# Mutating an antibody Fv against a DUF306 domain from Usitatibacter rugosus

The surface covered by this antibody consisted of a short strand, the loop following it and one face of a helix. It belonged to a DUF306 domain-containing protein from Usitatibacter rugosus, and it mixed alanines and leucines with a few charged side chains. All the complexes described here were computer models, so the binding outcomes are predictions too, not measurements.

Target sequence: MPEPVTLAGTGWTVPGAANPGAAARLEFSTTGRVTGFTGCNMLTGSYTYDGDRLEVAAATTKRACLGAGNEAEALMLAILAGRPRAAISGNKLILTTPDGKRLELDRN

Starting Fv: VH: QVQLVQSGAEVRKPGASVTVSCKTSGYTFTDYFMVWVRQAPGQGLEWMGVINPEDGETYFAQKFKGRVTLTRDTSTSTVFMELSSLRSDDTAIYYCAREGTDEDTDFPTRFLDFWGQGTLVTVSS VL: DIVMTQSPLSLPVTPGEAASISCRSSQSLLLPDGLSLLDWYLQKPGQSPQLLIYLASKRYTGVPHRFSGSGSGTEFTLKISRVEAEDVGVYYCMQSLLKPTFGQGTKVEIK

Predicted structure:
Amino acid sequence: MPEPVTLAGTGWTVPGAANPGAAARLEFSTTGRVTGFTGCNMLTGSYTYDGDRLEVAAATTKRACLGAGNEAEALMLAILAGRPRAAISGNKLILTTPDGKRLELDRN
Amino acid sequence: QVQLVQSGAEVRKPGASVTVSCKTSGYTFTDYFMVWVRQAPGQGLEWMGVINPEDGETYFAQKFKGRVTLTRDTSTSTVFMELSSLRSDDTAIYYCAREGTDEDTDFPTRFLDFWGQGTLVTVSS
Amino acid sequence: DIVMTQSPLSLPVTPGEAASISCRSSQSLLLPDGLSLLDWYLQKPGQSPQLLIYLASKRYTGVPHRFSGSGSGTEFTLKISRVEAEDVGVYYCMQSLLKPTFGQGTKVEIK
């Protein structure tokens, strides 16, 4: 039986970046705002979470990137677009879309 | 008017290298990424890699890593694609293409809005 | 890599008739704003490819309105409302969500 997940007021960082400034990250406000960094661009928007699925409406800055930053951005955007299920286990947030895309983040 | 003009056809033997140039005009060279796409005879399109002309950063499809080099000369607004260790299955038309932008979208785009005329590279023993 | 699958691979048409080309991706191409990173190109005989549609449904500058794109996520369609002789060639879809990949092409020809 899964535990209820609370995203409001939490912040999360994708591990494995070459340096701290390059790390993709998300912050969920208590007012339904989401902000973050995709690995390439700054992200801002709104979110809703019904206890099962995360819905995000967002935009990014439009800096062009190649390589790891572009790949990180592509995964994050695809995850956020896919109405992922959110699961928290200890200090980890796992976002999983119905089609199996998966992103794991560490609690800030 | 945006133009991408490529160098002429090349013939090479297996094991050699080839360089294809793509000279641009009609826009600010360093503002747009340049992509390379190839097409073997009678076949479809295959994305090879991309260069940021501003800083020279590159990114390649896994198939071409280690064999393709992309460089640019900002003083002549020209991109160069070098393919090494040529094999007969590298016979293809090679295209340069510019990545376009859309000011009205919320996310970066990567569509290819202008294409060079193509350069036939033939690899035969 | 994301696999793009087009159908049909060959599409003979009579001038003035409508034509429809399908493109299917192995993964969703959806962005958080509801657009999809899917483009359509036409390569006329002996020519370089040319952009027709980007973001699944946006018509590139100068492209005739008889071309329209639709679809979202994994399923996309290019429609030509009334085919003209100049529309002959091979049509390709391309995804650019990840490392770009093309469909195998759909050859449109006059029967």

HC and LC mark the antibody's heavy and light chains, numbered sequentially along each chain rather than by an antibody scheme. At the start, CDR-H3 lay along the target's strand around A58 to T60, CDR-H1 and CDR-H2 met the loop around L66, and CDR-L1 rested on the helix around L77 and A81. Each trial was built on the best design so far and compared with it.

## Trial 1: HC F33W

HC F33W was predicted to weaken binding sharply. In CDR-H1, the phenylalanine had packed against target A64, C65 and L66, but with tryptophan the complex could not be modelled with confidence. The larger indole may have been too bulky beside this loop. Phenylalanine stayed.

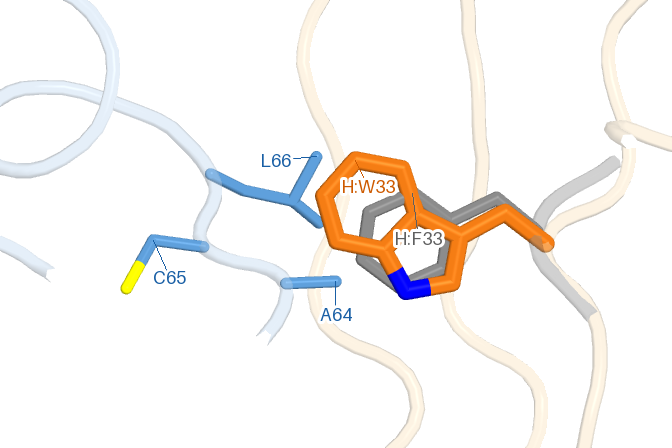
HC F33W beside target A64, C65 and L66, with the old side chain in gray, the new one in orange and target residues in blue. Dashes in these pictures mark polar contacts in a single prediction; the discussion ignores those that don't recur across predictions.

## Trial 2: HC E103G, HC P108A, LC P32L and LC D33Y

Predicted affinity decreased steeply with HC E103G, HC P108A, LC P32L and LC D33Y, and the set was dropped. LC P32 had sat against target L77, L80 and A81, while the other three residues made only glancing contacts. No reliable pose emerged for the mutant. Replacing two prolines and adding a glycine could have loosened CDR-L1 and CDR-H3, though no single mutation could be blamed.

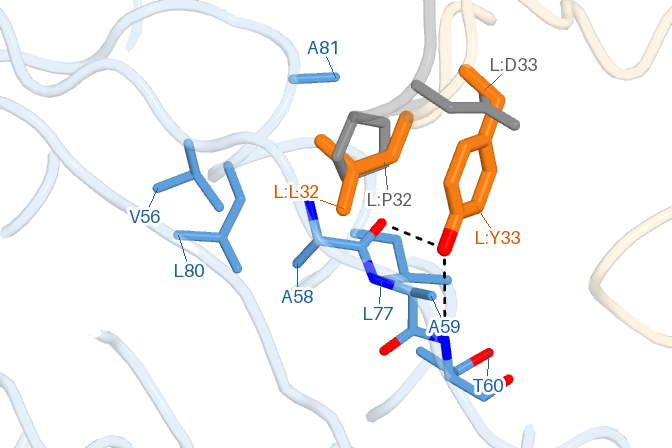
LC P32L and LC D33Y near target A58, L77, L80 and A81.

## Trial 3: HC G100S and LC K99R

Together, HC G100S and LC K99R were predicted to boost binding, and both were carried forward. Neither position, in CDR-H3 and CDR-L3 respectively, held a steady contact with the target before or after. HC T105 even lost its side-chain hydrogen bond to target K62. The contacts therefore did not explain the gain, although serine may have restricted a backbone that glycine left flexible.

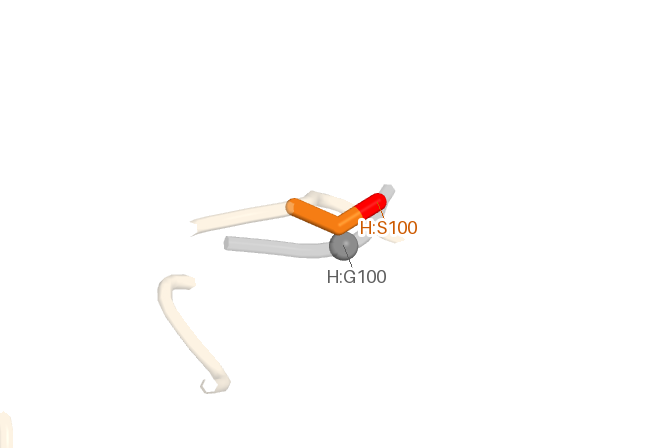
HC G100S, with no target residue close enough to be drawn.

## Trial 4: HC T58F and HC T105W

The pairing of HC T58F with HC T105W was expected to hurt, so it was not kept. HC position 58 only brushed target L66 with either side chain, and HC W105 retained the threonine's backbone hydrogen bond to target K62. Two large aromatics had been added without any new packing, but the contacts showed no clear cause for the decline.

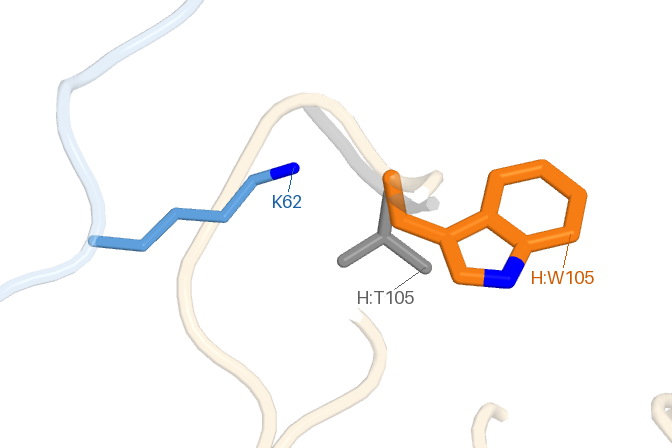
HC T105W next to target K62.

## Trial 5: HC D106A

With HC D106A, predicted affinity increased, making this the best design so far. Like the aspartate, the alanine packed against target A59 and shared a backbone-to-backbone hydrogen bond with target T60, an interaction that needs no particular side chain. Removing a charge from beside a nonpolar residue may have helped in this setting, but the unchanged contacts left the reason open.

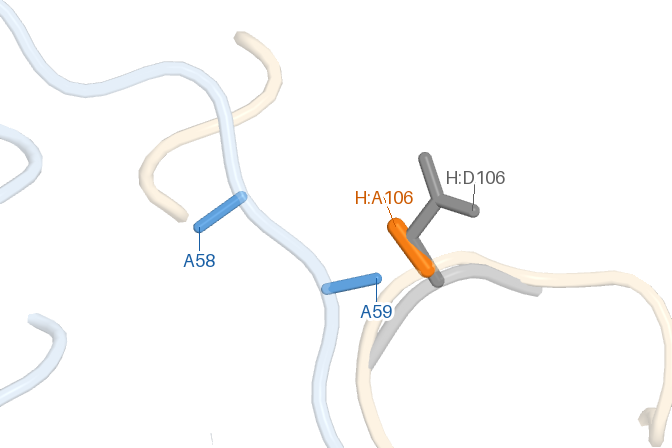
HC D106A alongside target A58 and A59.

## Trial 6: HC D102G and LC L30S

Combining HC D102G with LC L30S was predicted to diminish binding greatly, and both were discarded. The LC leucine had packed on target A81, which the small, polar serine hardly reached. HC G102 made a backbone hydrogen bond to target K62, where the aspartate had been in only faint contact. However, HC E103 lost its own backbone bond to that lysine, and HC P108 stopped packing against it. Either the thinner helix contact or the disturbed CDR-H3 could have been responsible.

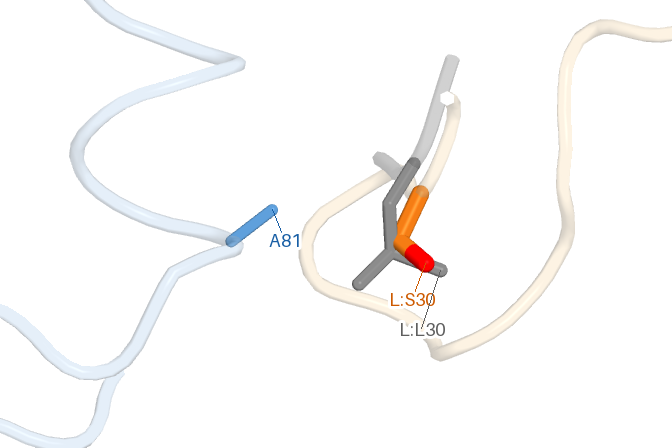
LC L30S opposite target A81.

## Trial 7: HC D102S and LC S28Y

For HC D102S with LC S28Y, a large decrease in affinity was predicted, and neither was retained. Both original residues had been peripheral, HC D102 grazing target K62 and LC S28 grazing target K101. The mutant's placement was too uncertain to read contacts from. As in trial 6, removing the acid near K62 coincided with a big loss, but once again a second mutation could have caused it.

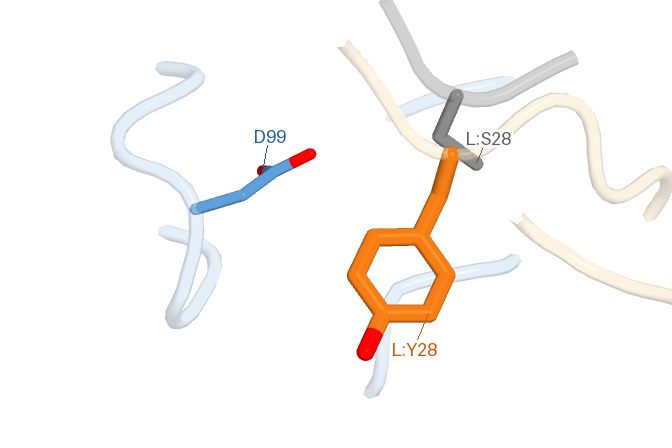
LC S28Y near target D99.

## Trial 8: LC L98F

LC L98F was predicted to strengthen binding and joined the best design so far. In CDR-L3, the leucine had packed on target A74, whereas phenylalanine also reached target A78 and K101. Elsewhere, HC Y59 gained packing against target E71. Alanines leave a shallow, nonpolar patch on a helix, and the broad ring probably covered it more fully.

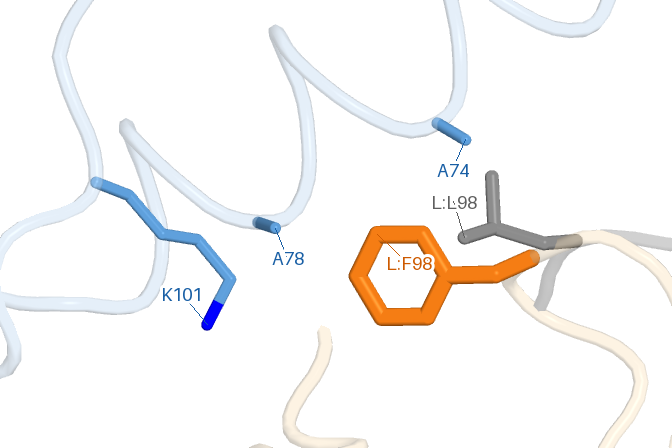
LC L98F with target A74, A78 and K101.

## Trial 9: HC A106H and LC L97I

Predicted affinity decreased when HC A106H and LC L97I were introduced, so the pair was set aside. Histidine preserved the packing on target A59 and the backbone bond to target T60. LC L97 had lightly touched target A74 and A78, while isoleucine brushed only A74, and LC P32 lost its packing on target L80. The light chain may have sat less snugly on the helix, though either mutation could have shifted it.

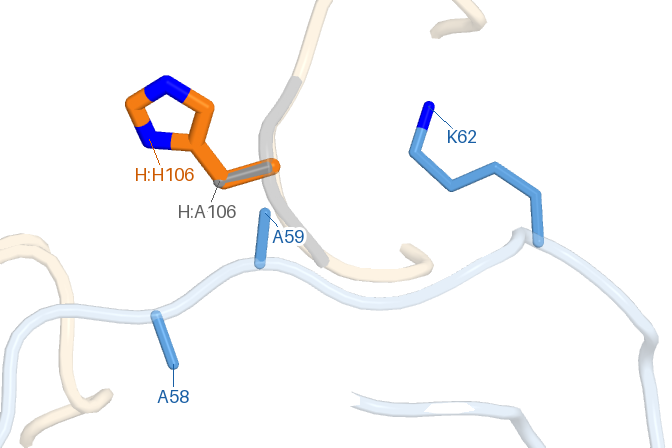
HC A106H near target A58, A59 and K62.

## Trial 10: LC P32A

On its own, LC P32A was expected to hurt badly. The proline had packed against target L77, L80 and A81, and alanine kept only A81. The damage extended along CDR-L1, as LC Q27 lost a hydrogen bond to target K101 and LC L30 came away from target A81. This suggested that proline both supplied a compact hydrophobic surface and held the loop in shape. It stayed in place.

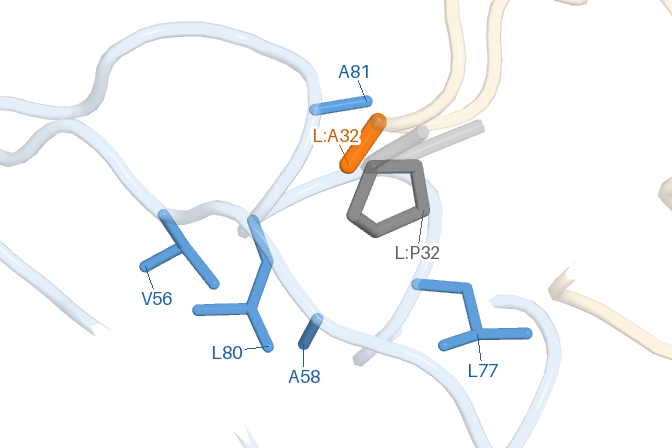
LC P32A facing target L77, L80 and A81.

## Trial 11: HC T58D, HC F107N, HC P108S and HC R110T

HC T58D, HC F107N, HC P108S and HC R110T were together predicted to weaken binding severely, and all were dropped. HC F107 had bridged strand and helix by packing on target A58, A59, T60 and L77, which asparagine merely skimmed. HC T110 lost the arginine's hydrogen bond to target N70, and HC S108 traded packing on target K62 for a hydrogen bond to target N41. HC position 58 remained marginal.

Farther away, HC Y59 lost its packing on target L66, as did LC P32 on target L80. Putting a polar side chain into the hydrophobic site at HC 107 was a plausible contributor, but it was never tested alone.

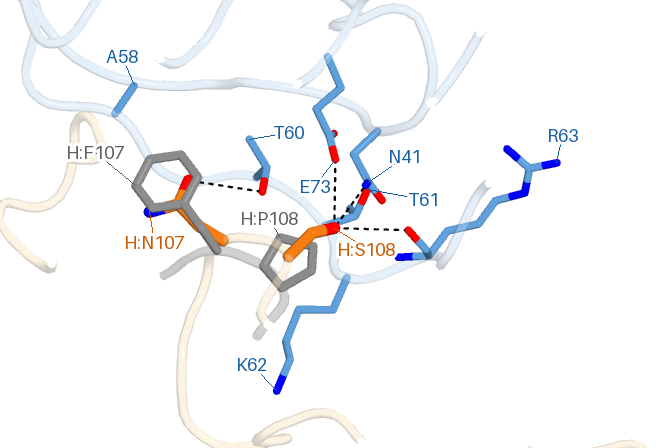
HC F107N and HC P108S with target N41, A58, T60 and K62.

## Trial 12: HC A106D

The reversion HC A106D left predicted affinity essentially unchanged, and alanine was retained. Packing on target A59 and the backbone bond to target T60 persisted. Alanine's advantage in trial 5 thus did not reappear with LC F98 present, which argued against a firm preference for either residue.

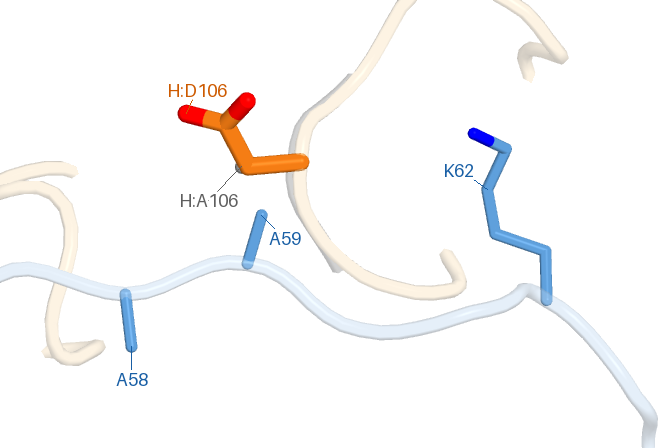
HC A106D beside target A58, A59 and K62.

## Trial 13: HC Y59I

HC Y59I was expected neither to help nor to hurt appreciably, so tyrosine stayed. In CDR-H2, isoleucine kept the packing on target L66 and G67 but lost the tyrosine's packing and hydrogen bond with target E71. Meanwhile, LC R99 formed a salt bridge with that glutamate, which may have made up the difference.

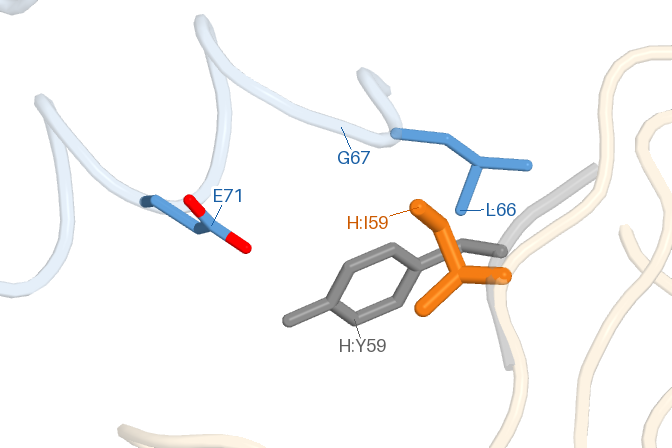
HC Y59I with target L66, G67 and E71.

## Trial 14: HC F33L, HC T101D, HC A106D and HC P108L

The combination of HC F33L, HC T101D, HC A106D and HC P108L was predicted to boost binding, and all four were kept. HC T101 had made no steady contact, whereas aspartate packed against target K62 and formed a salt bridge with it. HC L108 packed on target A64, where the proline had leaned on K62. HC L33 kept A64 but gave up target C65 and L66, and the contacts of HC position 106 did not change.

Around target K62, HC D102 gained a backbone hydrogen bond and HC T105 regained its side-chain bond, while HC E103 lost its backbone bond. LC P32 picked up packing on target A58 and lost it on L80. The new charge pair was an appealing explanation, but only A106D had been tested alone, with no clear effect.

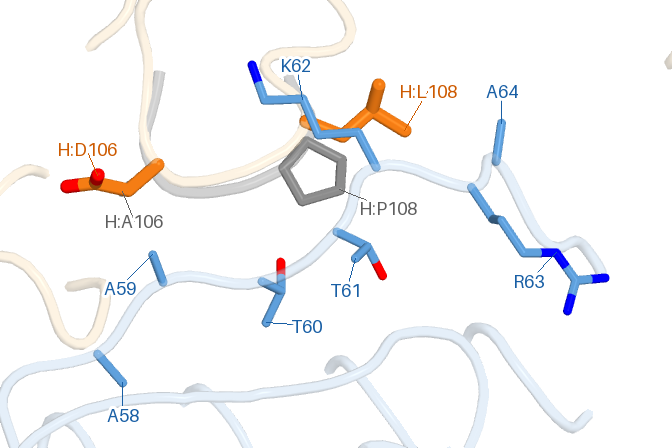
HC A106D and HC P108L along target A58 to A64.

## The final design

The design from trial 14 was the best overall, with a confidently modelled interface and a large increase in predicted affinity over the start. It carried HC F33L, G100S, T101D and P108L, plus LC L98F and K99R. HC position 106 had returned to its original aspartate.

Final Fv: VH: QVQLVQSGAEVRKPGASVTVSCKTSGYTFTDYLMVWVRQAPGQGLEWMGVINPEDGETYFAQKFKGRVTLTRDTSTSTVFMELSSLRSDDTAIYYCARESDDEDTDFLTRFLDFWGQGTLVTVSS VL: DIVMTQSPLSLPVTPGEAASISCRSSQSLLLPDGLSLLDWYLQKPGQSPQLLIYLASKRYTGVPHRFSGSGSGTEFTLKISRVEAEDVGVYYCMQSLFRPTFGQGTKVEIK

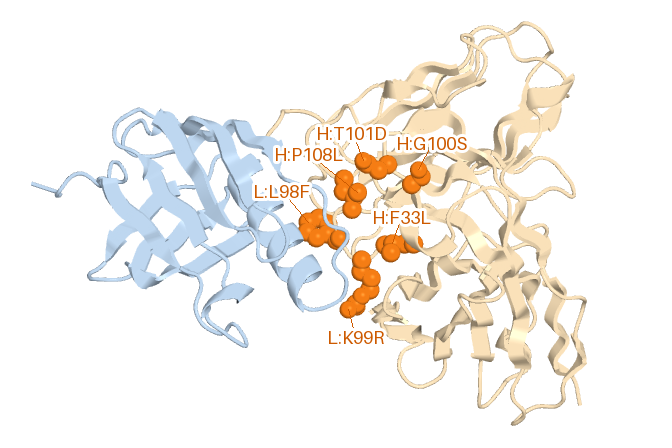
The whole final complex, with the target in pale blue, the binder in pale orange and side chains that differ from the start as orange spheres.

## What this target wants from a binder

The predictions favored hydrophobic cover on the target's helix. The clearest evidence came from single mutations, which supported proline at LC 32 against target L77 and A81, and phenylalanine at LC 98 over target A74 and A78. Leucine at LC 30 and phenylalanine at HC 107 also looked worth keeping, although each was only replaced alongside other mutations.

On the strand, the backbone of HC 106 bonded to target T60 with either alanine or aspartate. In the loop, the best model gave target K62 an acidic partner at HC 101 and hydrogen bonds from HC D102 and T105, while leucines at HC 33 and 108 covered target A64. HC V50, E57 and Y59 packed on target L66. Polar partners completed the interface, with HC Y59 and LC R99 at target E71, HC R110 at target N70 and LC Q27 at target K101.

The predictions argued most directly against tryptophan at HC 33 and alanine at LC 32. More tentatively, they disfavored small polar residues at LC 30 or HC 107, removal of the aspartate at HC 102, and large aromatics at peripheral positions such as HC 58, HC 105 and LC 28.